Side-chain edits in an antibody Fv modelled against a Lysinibacillus protein

The target was a bacterial type II secretion system protein E domain-containing protein from Lysinibacillus, of which the sequence used may be a single domain.

Target sequence: MQNFETVVEKKCEQLLLKAYHFGASDLLLVPESVRYRIYFRKYDKLLQAGELPNELAERMISFYKFLAALDISERRKPQSGSFQKAMEQDQYAFRVSTLPSVFFKESLIIL

Starting Fv: VH: DVQLQESGPGLVKPSQSLSLTCSVTGYSDKSLSRDSWIRQFPGNKLEWMGYIALLDATRFNPSLKSRFSITRDTSKNQFFLKLNSVTTEDTATYYCTRTINDGSISEFWGQGTSVTVSS VL: DIQLTQTTSSLSASLGDRVTISCRASQDVSSRLNWYQQKPDGTVKLLIYYANRLYSGVPSRFTASGSGRDYSLAISNLEQEDIATYFCQQTYGDVFTFGGGTKLEIK

The site comprised helical residues (E5, E9, E13, F63, F66, L67, A68), strand residues (Q79, G81 to K85, R95) and loop residues (A69 to S73, K77). All structures and binding outcomes were computational estimates, and none was measured. Binder residues are prefixed HC (heavy chain) or LC (light chain) and numbered sequentially along each chain, while residues without a prefix belong to the target. Each variant was made from, and compared with, the best design at that point, termed the parent.

(1) HC L55W appeared to impair predicted binding. The CDR-H2 leucine had packed against E9, E13, F63 and K85, with a backbone hydrogen bond to K85. Tryptophan reached C12 and L67 but gave up E9 and that bond. Elsewhere, HC A57 lost contact with L67, HC L54 picked up E9, and HC G103 formed a backbone hydrogen bond with L70. The bulky indole may have disturbed the seating of CDR-H2, and the parent was kept.

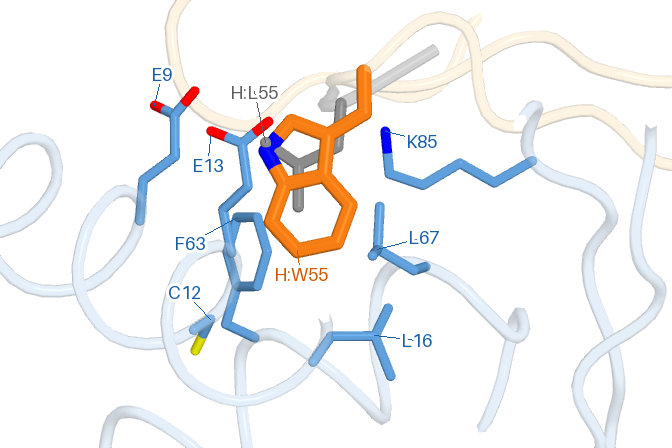
HC L55W among target E9, C12, E13, F63, L67 and K85, with the old side chain gray, the new one orange and target residues blue. Only one of the repeated predictions is pictured each time, with dashes for its possible hydrogen bonds; the text counts only contacts that most of the models share.

(2) With HC Y51V, predicted binding went down sharply. The CDR-H2 tyrosine had hydrogen-bonded to the backbone of L67 and S82 while resting against A69, whereas the variant could not be placed reliably on the target. Valine has neither the reach nor the hydroxyl for those bonds, which probably explained the loss.

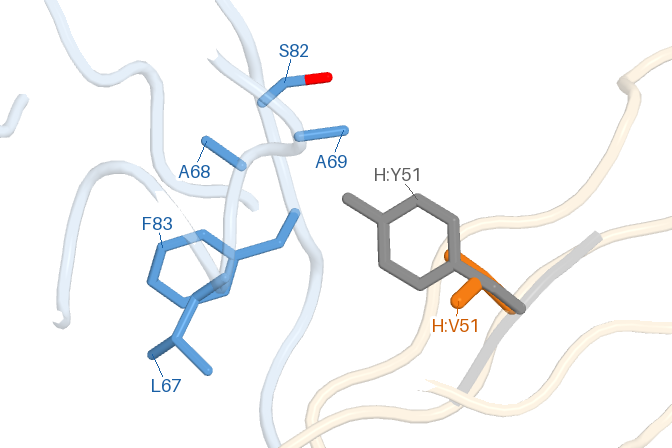
HC Y51V laid onto the parent's pose, beside target L67, A68, A69, S82 and F83.

(3) In silico, the affinity of HC L32Y + HC A57R fell far below the parent's. HC L32 in CDR-H1 had lain against F63 and F66, and HC A57 in CDR-H2 against L67 and F83. No dependable model of the variant complex emerged. Both edits put larger, more polar groups against hydrophobic surface, so either could have been responsible.

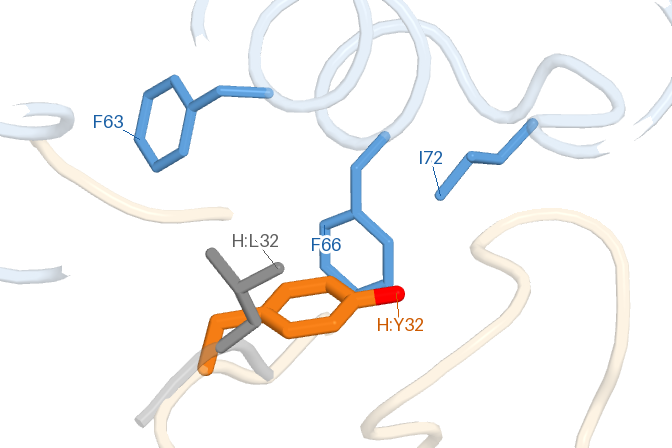
HC L32Y laid onto the parent's pose, beside target F63, F66 and I72.

(4) HC E107I was predicted to be an improvement and became the parent. Neither side chain at this CDR-H3 position made lasting contact with the target. However, HC N101 now packed against F66, and HC D102 no longer sat close to the like-charged D71. The benefit was therefore probably indirect, perhaps a repositioning of the loop that added packing and eased repulsion.

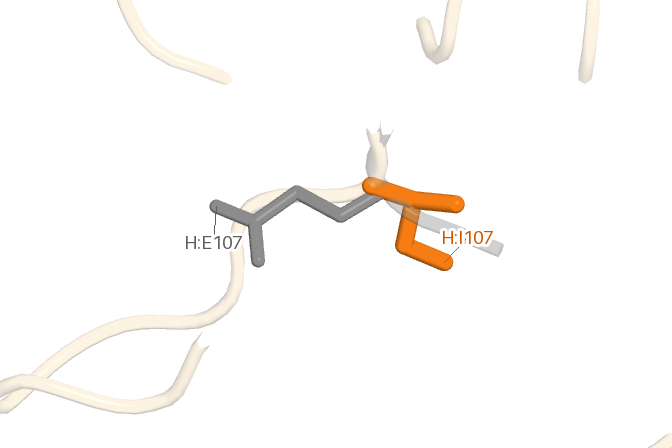
Close-up of HC E107I, with no target residue near enough to be drawn.

(5) For HC S33N + LC D94I, computed affinity worsened. HC position 33 in CDR-H1 only grazed F66, whether as serine or asparagine. LC D94 in CDR-L3 had formed a salt bridge with R95, and isoleucine made no persistent contact in its place. Loss of the charge pair was the more evident explanation, although the edits were not tested separately.

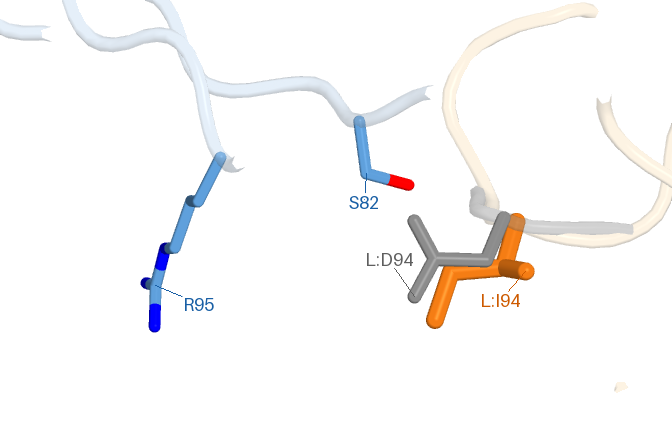
LC D94I near target S82 and R95.

(6) Following HC D29F + HC T58I, the Fv was expected to bind about as tightly as the parent, which was retained. HC D29 in CDR-H1 had brushed N3, and phenylalanine found no stable partner. In CDR-H2, HC I58 kept the threonine's backbone-to-backbone hydrogen bond with Q84 and added packing on that residue. A main-chain bond can survive a change of side chain, which may explain the tolerance.

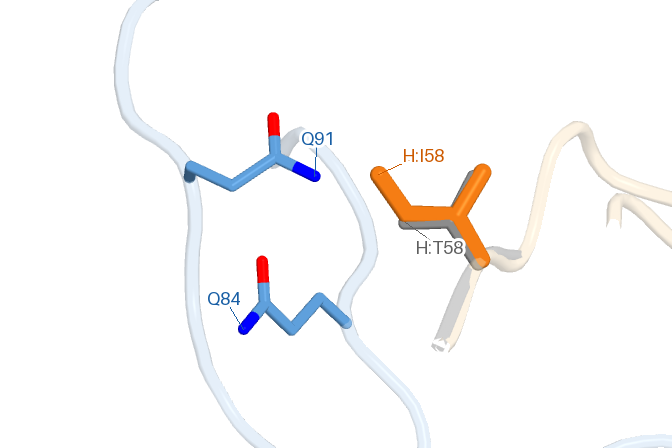
HC T58I beside target Q84 and Q91.

(7) LC R53K appeared to have no effect on modelled binding and was not adopted. The CDR-L2 arginine had hydrogen-bonded to S73, which the shorter lysine only just reached. Either that bond contributed little, or keeping a positive charge near D71 was sufficient.

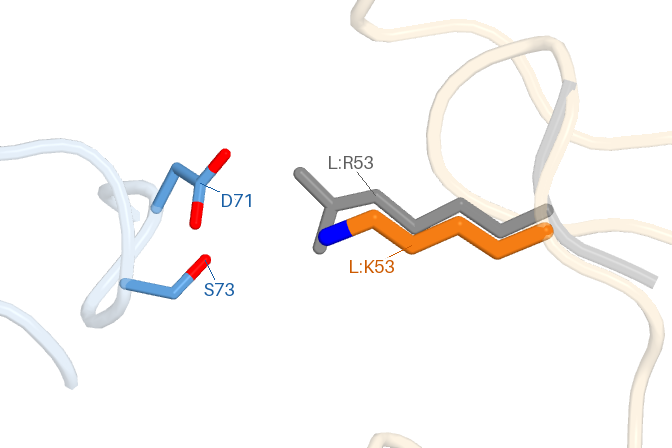
LC R53K beside target D71 and S73.

(8) Predicted binding dropped steeply with HC L32I + LC S30L. Isoleucine still packed against F63 and F66, as leucine had. In CDR-L1, LC S30 had made slight contact with K77, and leucine made none consistently. These small changes did not account for so large a decline. A poorer fit of the beta-branched isoleucine was possible, as was the loss of a polar group near K77, but neither edit was isolated.

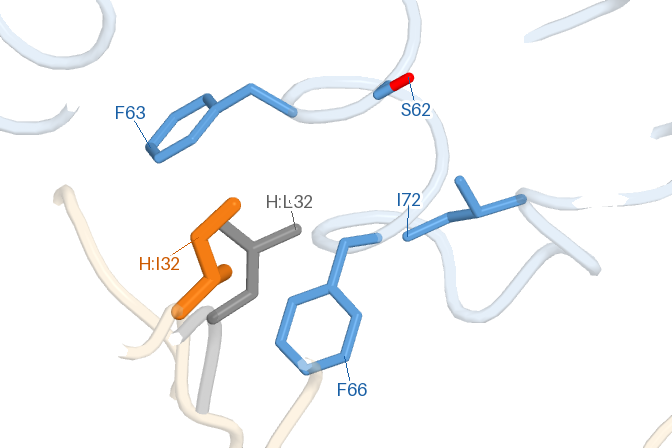
HC L32I beside target S62, F63, F66 and I72.

(9) In silico, affinity declined greatly with HC L55F + LC R53K. Phenylalanine preserved the leucine's contacts, including the backbone bond to K85, and added C12 and L67. LC K53 again gave up the hydrogen bond to S73. Because LC R53K alone had been neutral in the same parent, HC L55F was the probable cause. As with tryptophan, an aromatic ring touched additional residues without benefit, suggesting that this spot suited the shape of leucine.

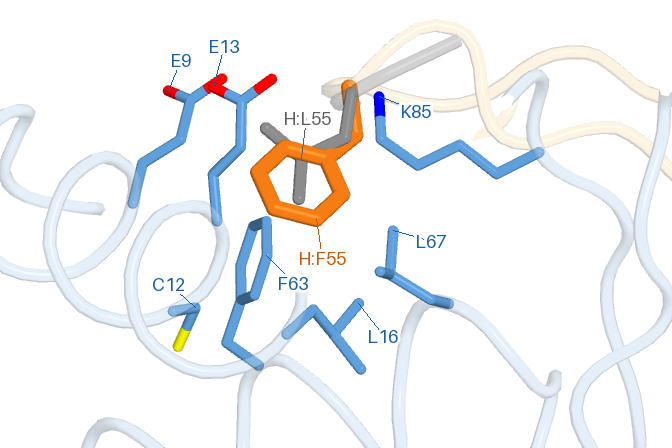
HC L55F among target E9, C12, E13, F63, L67 and K85.

(10) HC T58I + HC R59K was likely a wash for predicted binding, and the parent stood. HC I58 again added packing on Q84 while preserving the backbone bond. HC R59 in CDR-H2 had hydrogen-bonded to the backbone of A68 and S82. Lysine lost A68 but bonded to both the backbone and side chain of S82, and LC D94 also gained a bond to S82. These polar exchanges may have roughly cancelled.

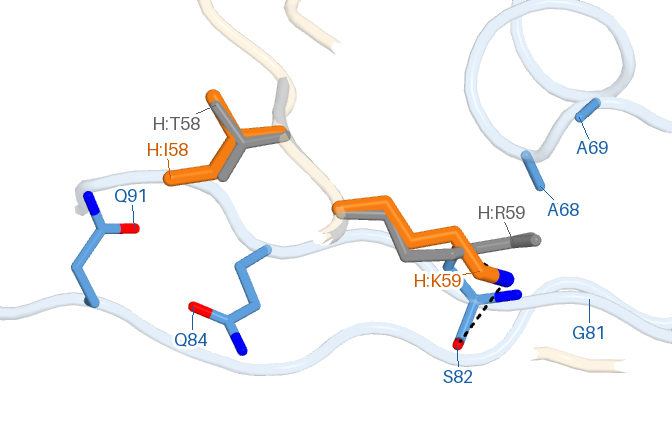
HC R59K and HC T58I near target A68, A69, G81, S82 and Q84.

(11) For HC L54N + HC I100T, computed affinity improved, and both edits were carried forward. HC L54 in CDR-H2 had packed against F63, and asparagine held that contact while adding a hydrogen bond to E9. In CDR-H3, HC I100 had made no sustained contact, and threonine lightly touched F66. An amide plausibly suited the boundary between an aromatic and an acidic residue, but the gain could not be assigned to either edit alone.

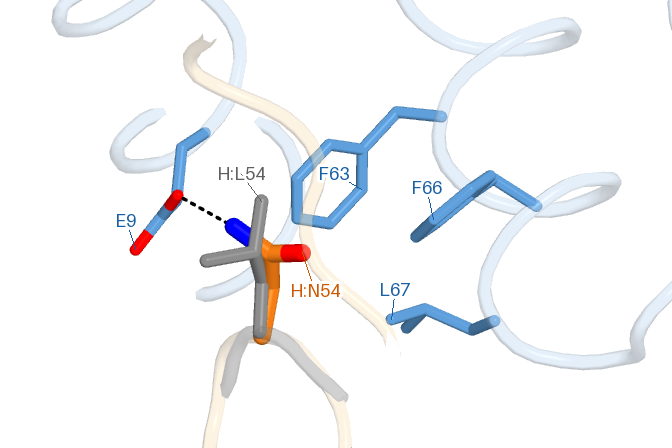
HC L54N beside target E9, F63, F66 and L67.

(12) Following HC L55K, the Fv was expected to bind far less tightly. Leucine had packed against E9, E13, F63 and K85, whereas lysine yielded no trustworthy binding pose. The two glutamates might seem to invite a cation, but leucine probably served as a nonpolar plug, and a charge there would also have faced F63 and the positive K85.

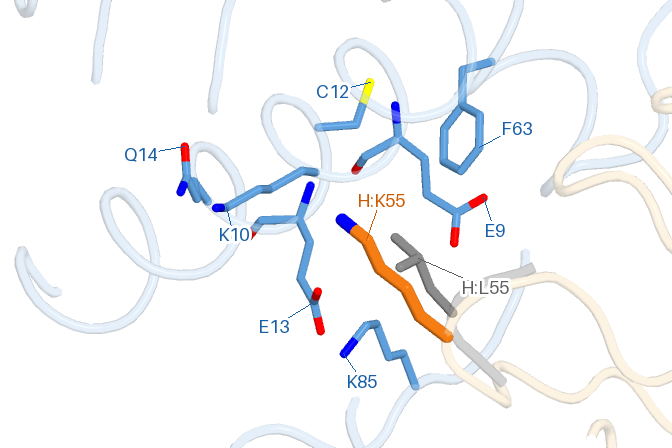
HC L55K laid onto the parent's pose, near target E9, E13, F63 and K85.

(13) HC R59S + LC F96Q appeared to leave predicted binding unchanged and was not taken forward. Serine lost the arginine's bonds to the A68 and S82 backbone and merely skimmed S82. In CDR-L3, glutamine reduced the phenylalanine's packing on A69 to a marginal contact. Neither original side chain seemed essential, despite its visible interactions.

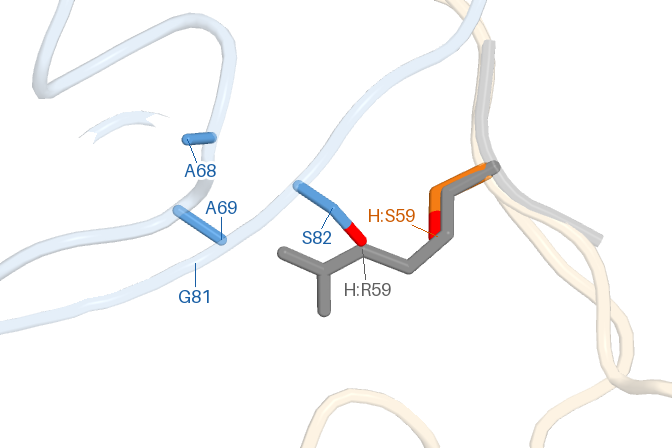
HC R59S near target A68, A69, G81 and S82.

(14) With HC Y51K, modelled binding went down markedly. In this parent the tyrosine had bonded to the L67 backbone and packed against A69, and the lysine variant had no credible bound arrangement. Lysine is long and can donate hydrogen bonds, yet it fared poorly, as valine had. The position therefore probably depended on a rigid, uncharged ring presenting a hydroxyl.

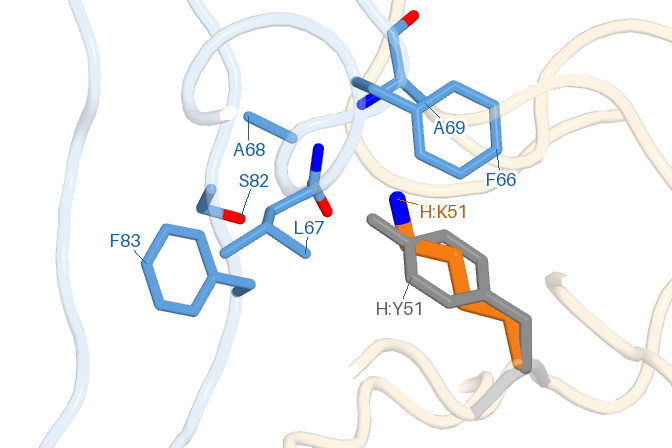
HC Y51K laid onto the parent's pose, beside target F66, L67, A68, A69, S82 and F83.

(15) In silico, the affinity of HC S33Y was much lower than the parent's. Serine had been at the edge of contact with F66, while tyrosine made no steady interaction and the Fv shifted on the target. LC S30 lost its hydrogen bond to K77, and LC R32 lost both its bond to the A69 backbone and its packing on L70. The large ring may not have fitted the original orientation, with the cost extending to CDR-L1.

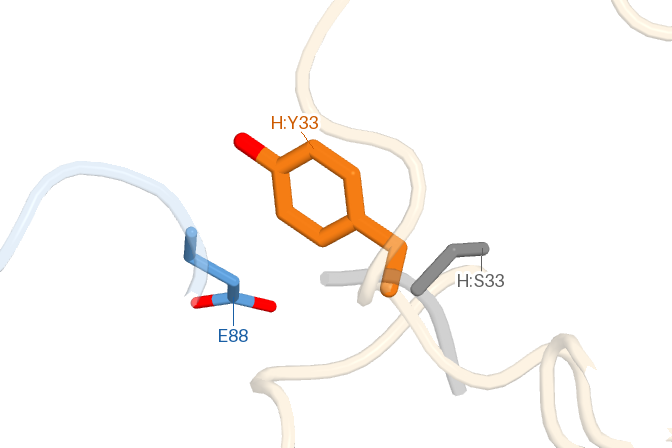
HC S33Y near target E88, with the parent laid onto the variant's pose.

(16) LC Y50E was predicted to make little difference and was not retained. The CDR-L2 tyrosine had packed against D71, and glutamate did likewise while bringing a like charge close to it. The contacts did not explain the absence of a penalty, although solvent or the nearby LC R53 may have softened the repulsion.

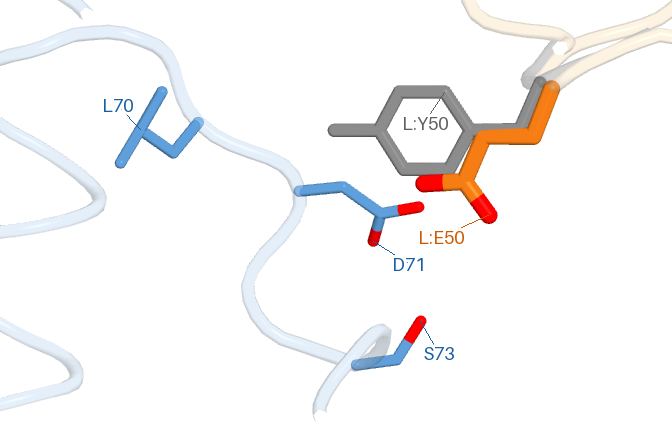
LC Y50E beside target L70, D71 and S73.

The best design overall was variant 11, carrying HC L54N + HC I100T + HC E107I. Its interface was modelled with confidence, and it was predicted to bind far better than the starting Fv.

Final Fv: VH: DVQLQESGPGLVKPSQSLSLTCSVTGYSDKSLSRDSWIRQFPGNKLEWMGYIANLDATRFNPSLKSRFSITRDTSKNQFFLKLNSVTTEDTATYYCTRTTNDGSISIFWGQGTSVTVSS VL: DIQLTQTTSSLSASLGDRVTISCRASQDVSSRLNWYQQKPDGTVKLLIYYANRLYSGVPSRFTASGSGRDYSLAISNLEQEDIATYFCQQTYGDVFTFGGGTKLEIK

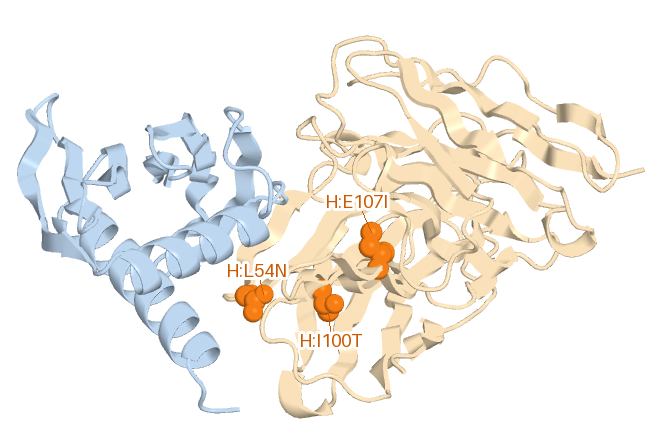
The whole final complex, with the target pale blue, the binder pale orange and side chains that differ from the start as orange spheres.

Overall, the predictions favored a binder that covered the hydrophobic surface around F63, F66, L67 and F83 with closely fitting side chains. The clearest preferences were tyrosine at HC 51, bonding to the L67 backbone, and leucine at HC 55, between E9, E13, F63 and K85. The results also supported a small residue at HC 33 and, less certainly because the edits were paired, leucine at HC 32, alanine at HC 57, serine at LC 30 and an acid at LC 94 opposite R95.

Predicted gains came with isoleucine at HC 107, away from the interface, and with the combination of an amide at HC 54 facing E9 and threonine at HC 100. HC 29, HC 58, HC 59, LC 50, LC 53 and LC 96 tolerated the substitutions tried. The models argued against aromatic or positively charged residues at HC 55, replacing the HC 51 tyrosine, placing a bulky ring at HC 33, and treating extra contacts as sufficient evidence of tighter binding.